# Tuning a nanobody against Darcynin

The target is Darcynin, from Micromonosporaceae: MSDFEPAVTAFILLKTNRAWLELSVPERVAAFRESVLPAIEDKAKDVRWRYYDTEFYTARVTDIWVWEARDHDAFQLVIEALRETPFWDHYFEVVEILVGVENGYAKHYGADLPMTVNA

The starting nanobody, numbered sequentially along its chain: QVQLVESGGGLVQTGDSLRLSCAASGRTLILDVMGWFRQAPGKERELVAAIELRGGITYYADFAKGRFTISRDNAKNMLYLRMSSLKPEDTAVYYCAAAVPIPRVNPLKNYLYWGQGTQVTVSS

Here is the predicted structure of the unmutated complex.
């Protein structure tokens, strides 16, 4: 599976709603397949995601949905598409969206570092 | 979407080894887990082995432990199943499958993408 260096990483802080909890596992899979995947289909080569269960570690949120996008346009389109799905404010409350650039400090100041890999 | 195409099946003798291959193409960056399943005539499809694409942790069904090895080649987008010490009981159609991360859904038990299958027949 090929990789890409993301331009944008988004941490979507979520709180699970009753509507999601009341679905069986097969229903959750179907809901994801029928809403999220089609919504991002044109940008799926430019994005990837993971999620983390946080309910055992923090009271503020139940999940963090982490999205990495190849560029800012892909990120914007993914967010616009996700807002049109039941995942946005029906299955999950969107508590906060935190957005960042991986290693922004190092990329800004590290151009002069002797980081060569030649022997 | 994601397309999965299996190859490497065939007719072999008891005790032989065989390597199955699965080529993954399309939007493979969204995949979290890949696995091999098999289905013998009259039986339900069952997990053979799975691998987490991040970190490489592997899982095996009891019948596969010690005989089968799942592996992947990230550069080639390939998943492999090396099967050794094959028995007639291993005769089945073998399927490649892949899962994506979904909140509160175990990706090791819930696969979204499936290949067409490749037949493995082990004769006495």

All structures and binding changes described here are computed predictions, not laboratory measurements.

## Across the three binding loops

The first mutant carries D32N in CDR1, where Asp32 has no steady target contact. Would it hold the target more firmly? No, it is predicted to hold about as firmly, so the starting design remains the current lead. Asn32 finds no steady partner either.

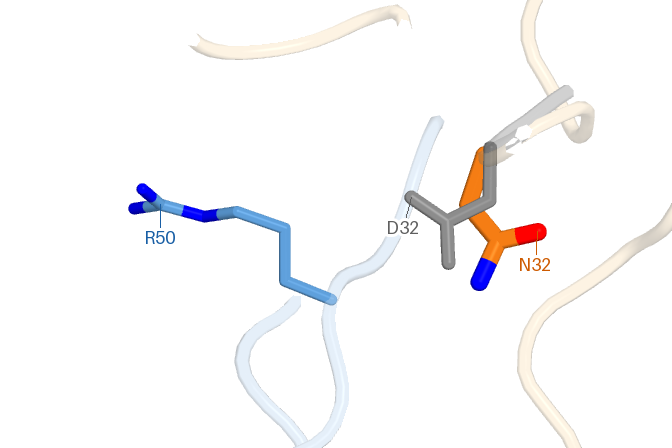
D32N near target Arg50, with the old side chain gray, the new one orange and target residues blue. The close-ups each come from a single predicted structure, whose polar contacts are dashed; some don't hold up in repeat predictions, and the text doesn't count them.

In CDR3, Pro103 rests against target Tyr51 and Phe92, and its backbone hydrogen-bonds to Trp20. Would P103S bind less well than the current lead? Yes, far less well in the prediction, which yields no reliable pose. Serine probably lacks the rigidity and nonpolar surface that suit these aromatic neighbors.

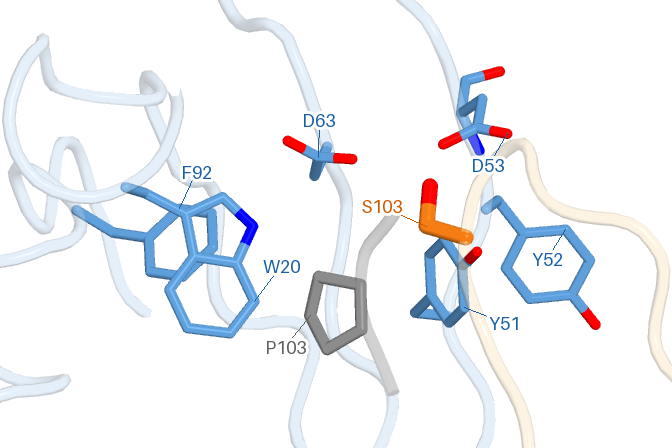
P103S overlaid on the earlier pose, with target Trp20, Tyr51 and Phe92.

R54A replaces a CDR2 arginine lying against the target's similarly charged Arg50, while Y111L changes a CDR3 tyrosine with no steady contact. This pair makes a better binder: agree or disagree? Disagree; predicted binding is worse. Ala54 only grazes Arg50, and Leu111 has no steady partner. Lost packing may outweigh any relief of repulsion, but neither substitution is isolated.

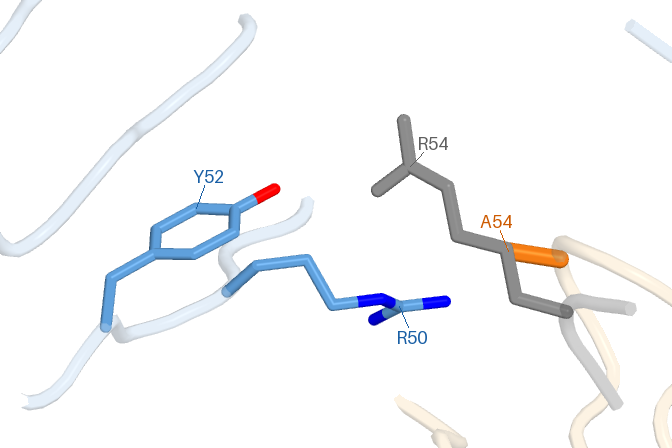
R54A beside target Arg50 and Tyr52.

In CDR3, Pro101 meets target Trp49 through packing and a backbone hydrogen bond, while binder Tyr113 brushes target Leu37. Can P101E with Y113F out-bind the current lead? No, it is predicted to fall far short, with no dependable pose. Trading proline for a flexible, charged residue is a plausible cause, though Y113F may contribute.

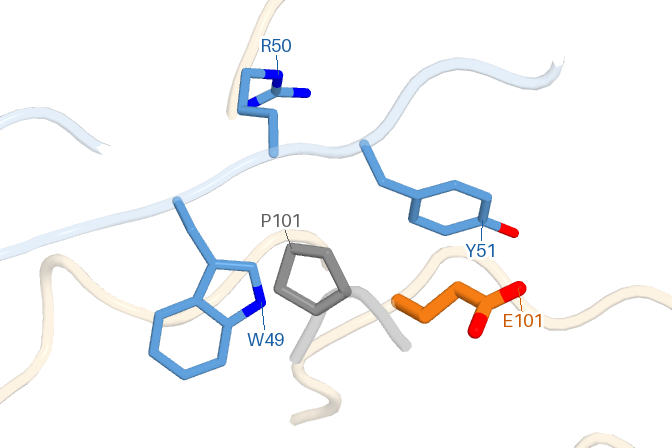
P101E overlaid on the earlier pose, with target Trp49, Arg50 and Tyr51.

Does Y113T alone, replacing that tyrosine beside target Leu37, strengthen, weaken or preserve binding? It weakens it, by the computed estimate. Thr113 makes no steady contact, but losing so faint a touch hardly explains the result.

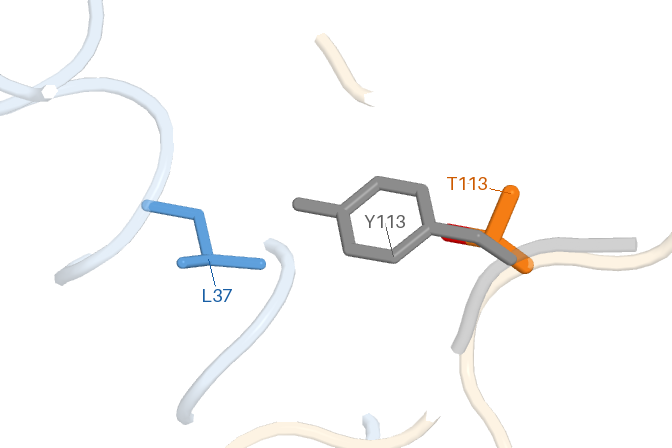
Y113T near target Leu37.

L29I alters the CDR1 leucine lying on target Ser2, Asp3 and Phe4, and R54Y replaces the arginine against target Arg50. Keep the pair or toss it? Either, as predicted binding is about unchanged, and the current lead stays. Ile29 trades target Asp3 for Arg48, while Tyr54 skims Arg48 and Arg50. Removing the like charge brings no evident net gain.

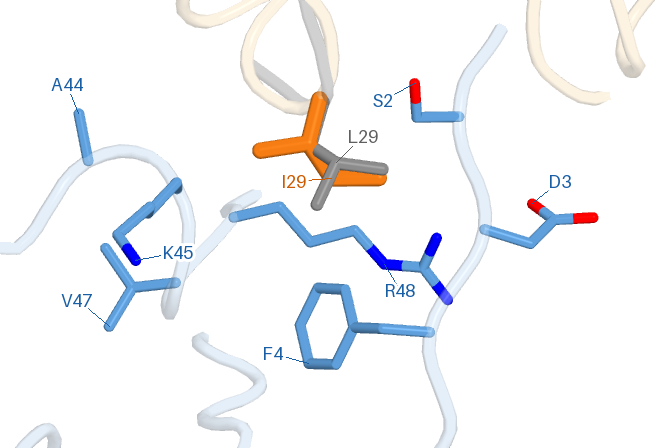
L29I among target Ser2, Asp3, Phe4 and Arg48.

CDR1's Arg27 leans on target Glu41 and Ala44 and hydrogen-bonds to the Glu41 backbone. Would R27V give a firmer grip? No, the modelled grip is about the same, and the substitution is not adopted. Val27 retains only Ala44, suggesting that the arginine's hydrogen bond is worth little overall.

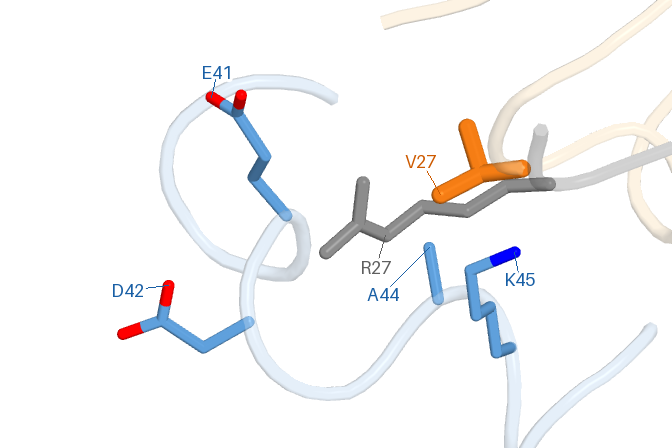
R27V beside target Glu41, Ala44 and Lys45.

## CDR3 and the helical surface around target Val29

Binder Ile102 sits among target Trp20, Val29 and Phe32. Would I102F bind less well than the current lead? Yes, predicted binding is far worse, and the mutant cannot be placed with confidence. Both side chains are hydrophobic, so the likely problem is the ring's size and shape.

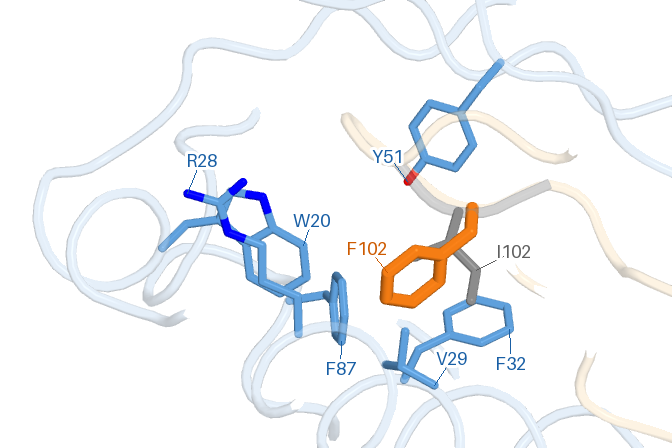
I102F among target Trp20, Val29 and Phe32.

R54I changes the arginine facing target Arg50, and V105S changes the valine covering target Arg28 and Val29. Would you agree that this mutant binds better? The prediction disagrees: it binds far worse, with no trustworthy pose. Losing the valine's nonpolar packing could be responsible, but the two substitutions cannot be separated here.

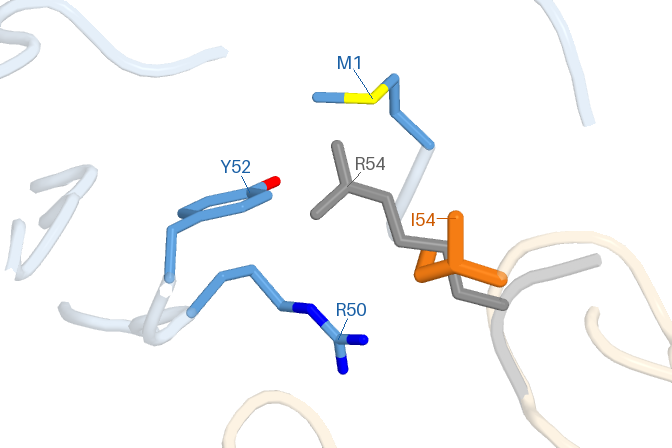
R54I near target Met1, Arg50 and Tyr52.

Can V105A, which only trims that valine on target Arg28 and Val29, out-bind the current lead? No, it falls short in the prediction. Its pose is uncertain too. Alanine remains nonpolar, so the valine's bulk seems to matter.

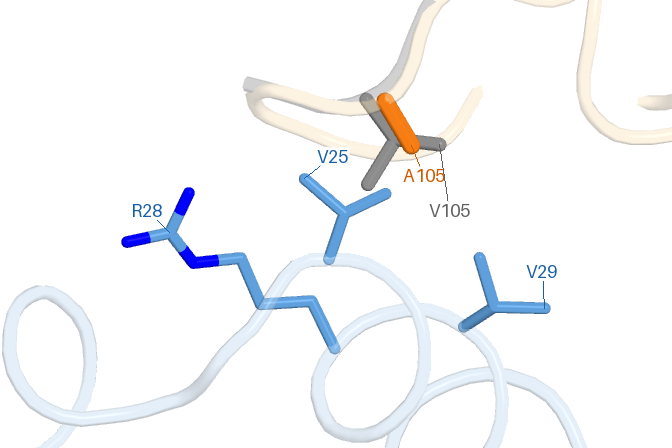
V105A beside target Val25, Arg28 and Val29.

Binder Asn110 also touches target Val29. What is your estimate for N110Y: stronger, weaker or preserved binding? Preserved, as modelled, so Asn110 stays. Tyr110 reaches target Val25 as well as Val29, showing that added contact need not improve a prediction.

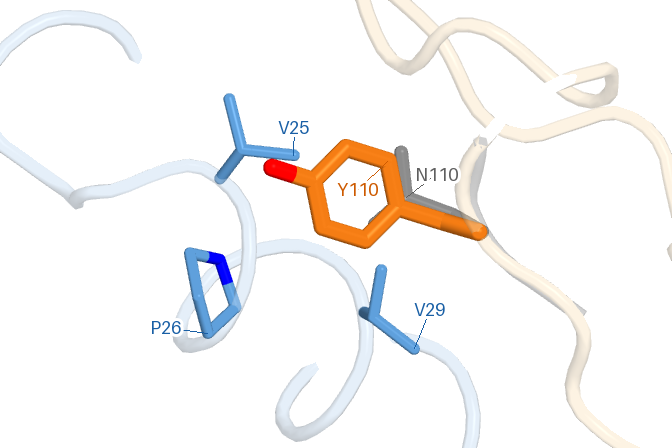
N110Y beside target Val25, Pro26 and Val29.

Binder Leu112 lightly brushes target Val29, Arg33 and Leu37. Keep L112R or toss it? Toss it; predicted binding worsens sharply, and no convincing pose emerges. A long, positive side chain may fit poorly beside Arg33 and its hydrophobic neighbors.

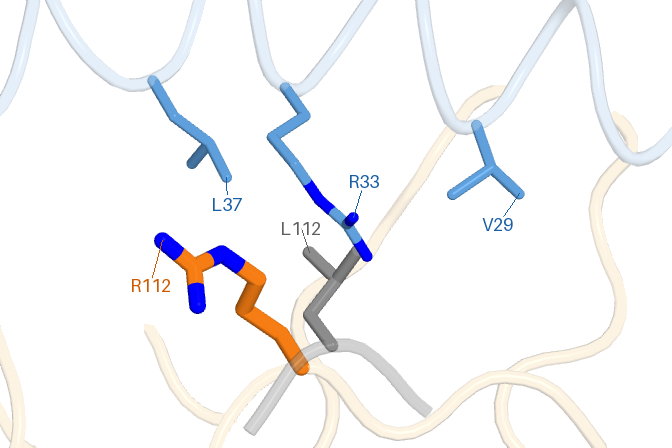
L112R near target Val29, Arg33 and Leu37.

## The CDR3 tip near target Thr16

Binder Arg104 forms a salt bridge with target Glu55, touches Leu21, and hydrogen-bonds to Thr16 and, through its backbone, Arg28. Would R104H hold the target more firmly? Yes, it is predicted to, and it becomes the current lead.

His104 nestles against target Thr16 and Trp20 and hydrogen-bonds to Trp20 and Asp63. Elsewhere in the binder, Leu112 settles on target Val29, and Pro103 loses its backbone bond to Trp20. A compact ring that can both pack and hydrogen-bond appears to suit this site better than a long, charged chain.

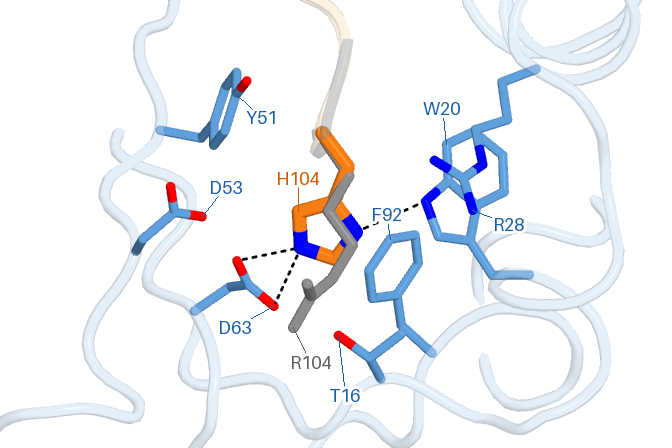
R104H among target Thr16, Trp20, Tyr51 and Asp63.

## CDR1 and the surface around target Ala44

Binder Arg27 still lies on target Glu41 and Ala44, bonded to the Glu41 backbone. Would adding R27S make the current lead bind less well? No, it is predicted to bind better, and the substitution is carried forward.

Ser27 touches only Ala44. In CDR3, Val105 gains target Val25 while Ile102 loses its packing against Trp20. A small residue may be easier to accommodate here, although valine gave no gain on the earlier design and the contacts do not settle the reason.

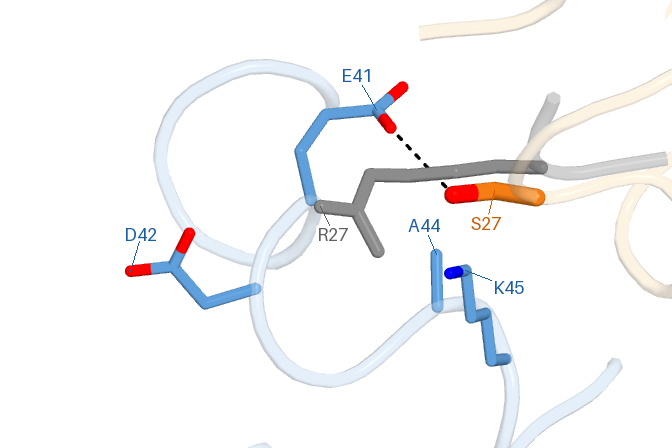
R27S beside target Glu41, Ala44 and Lys45.

L29S replaces the leucine now resting on target Ser2 and Phe4, and D32N again changes an aspartate with no steady partner. The pair beats the current lead: agree or disagree? Agree; computed binding improves, and both substitutions are kept.

Ser29 retains target Phe4 and hydrogen-bonds to the backbones of Ala44 and Val47. Binder Ser27 gains target Lys45, and Val105 lets go of Val25. Asn32 still has no steady contact, and D32N alone was neutral earlier, so the likelier contributor is the serine, whose small hydroxyl side chain can approach the target backbone closely.

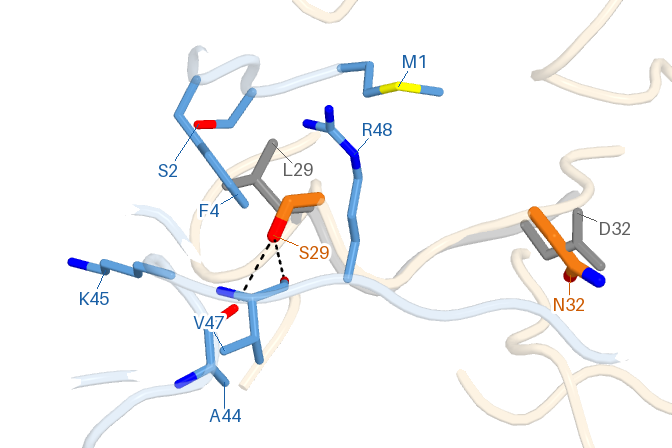
L29S and D32N, with target Ser2, Phe4, Ala44 and Val47.

## The aromatic center and its flanks

Binder Ile102 now contacts target Trp20, Val29 and Phe32, with a backbone hydrogen bond to Tyr51, while binder Pro103 meets Trp20, Phe32 and Phe92. Can I102V with P103K out-bind the current lead? No, it falls far short in the prediction and has no reliable pose. Burying lysine's charge could be costly, as could shortening the isoleucine; their shares are unknown.

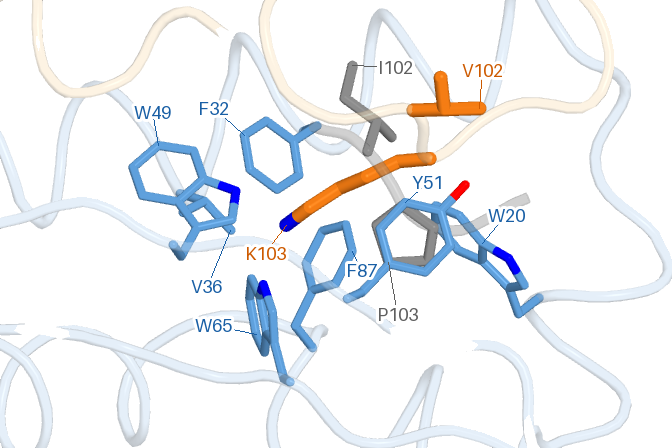
I102V and P103K overlaid on the earlier pose, with target Trp20, Phe32 and Tyr51.

Binder Ser27 sits against target Ala44 and Lys45. Does S27A strengthen, weaken or preserve binding? It preserves it, by the computed estimate, and the serine stays. Ala27 keeps both contacts, suggesting that smallness matters more than the hydroxyl.

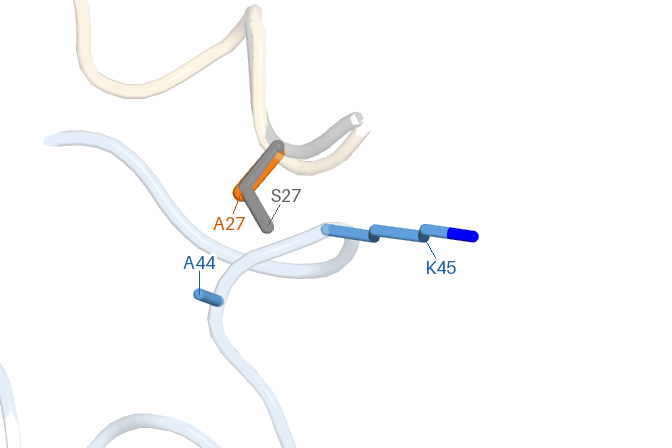
S27A beside target Ala44 and Lys45.

In the current lead, Leu112 only skims target Val29, Arg33 and Leu37. Is L112W one to keep or toss? Toss; predicted binding is far worse.

Trp112 does press against Val29 and Arg33, and binder Ser27 and Tyr113 gain hydrogen bonds to target Glu41. However, binder Ser27, Val100 and Val105 lose their packing on target Lys45, Trp49 and Arg28, respectively. The large ring may shift the nanobody, and bulk could help explain the arginine result too.

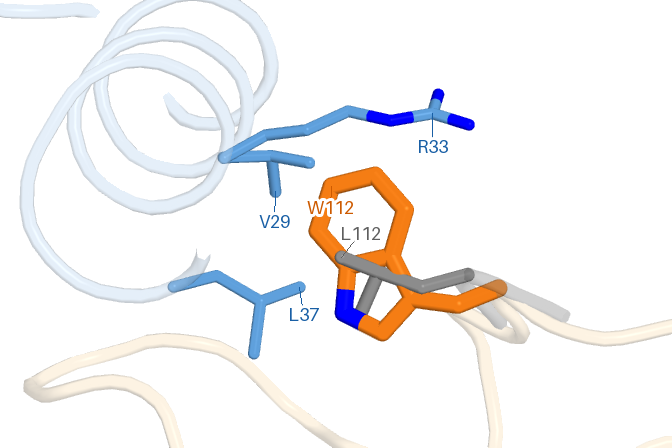
L112W near target Val29, Arg33 and Leu37.

## The whole interface

The best design carries R27S, L29S, D32N and R104H, and is predicted to bind far better than the start, with a confidently modelled interface.

Its sequence: QVQLVESGGGLVQTGDSLRLSCAASGSTSILNVMGWFRQAPGKERELVAAIELRGGITYYADFAKGRFTISRDNAKNMLYLRMSSLKPEDTAVYYCAAAVPIPHVNPLKNYLYWGQGTQVTVSS

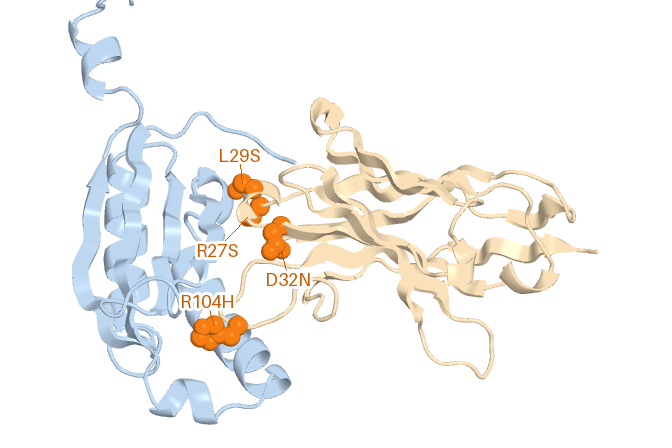
The final complex, with the target pale blue, the binder pale orange and side chains that differ from the start as orange spheres.

The predictions favor a closely fitting, nonpolar CDR3 core. Binder Val100 and Pro101 cover target Trp49, Ile102 and Pro103 fit against target Trp20 and Phe32, and Val105 covers target Arg28 and Val29. Backbone hydrogen bonds tie this loop to target Trp49 and Tyr51. At binder position 104, histidine is favored over arginine, bonding to target Trp20 and Asp63.

In CDR1, they favor serine or alanine at 27 and, probably, a serine at 29 that bonds to the target backbone. The substitutions tried at binder positions 32 and 110 make little predicted difference alone.

They argue against replacing the CDR3 prolines with polar residues, although the evidence at 101 comes from a double mutant. They also disfavor enlarging binder Ile102 or Leu112 and shrinking Val105 or Tyr113. Binder Arg54 can stay despite facing target Arg50, since none of the paired substitutions that remove it improves predicted binding.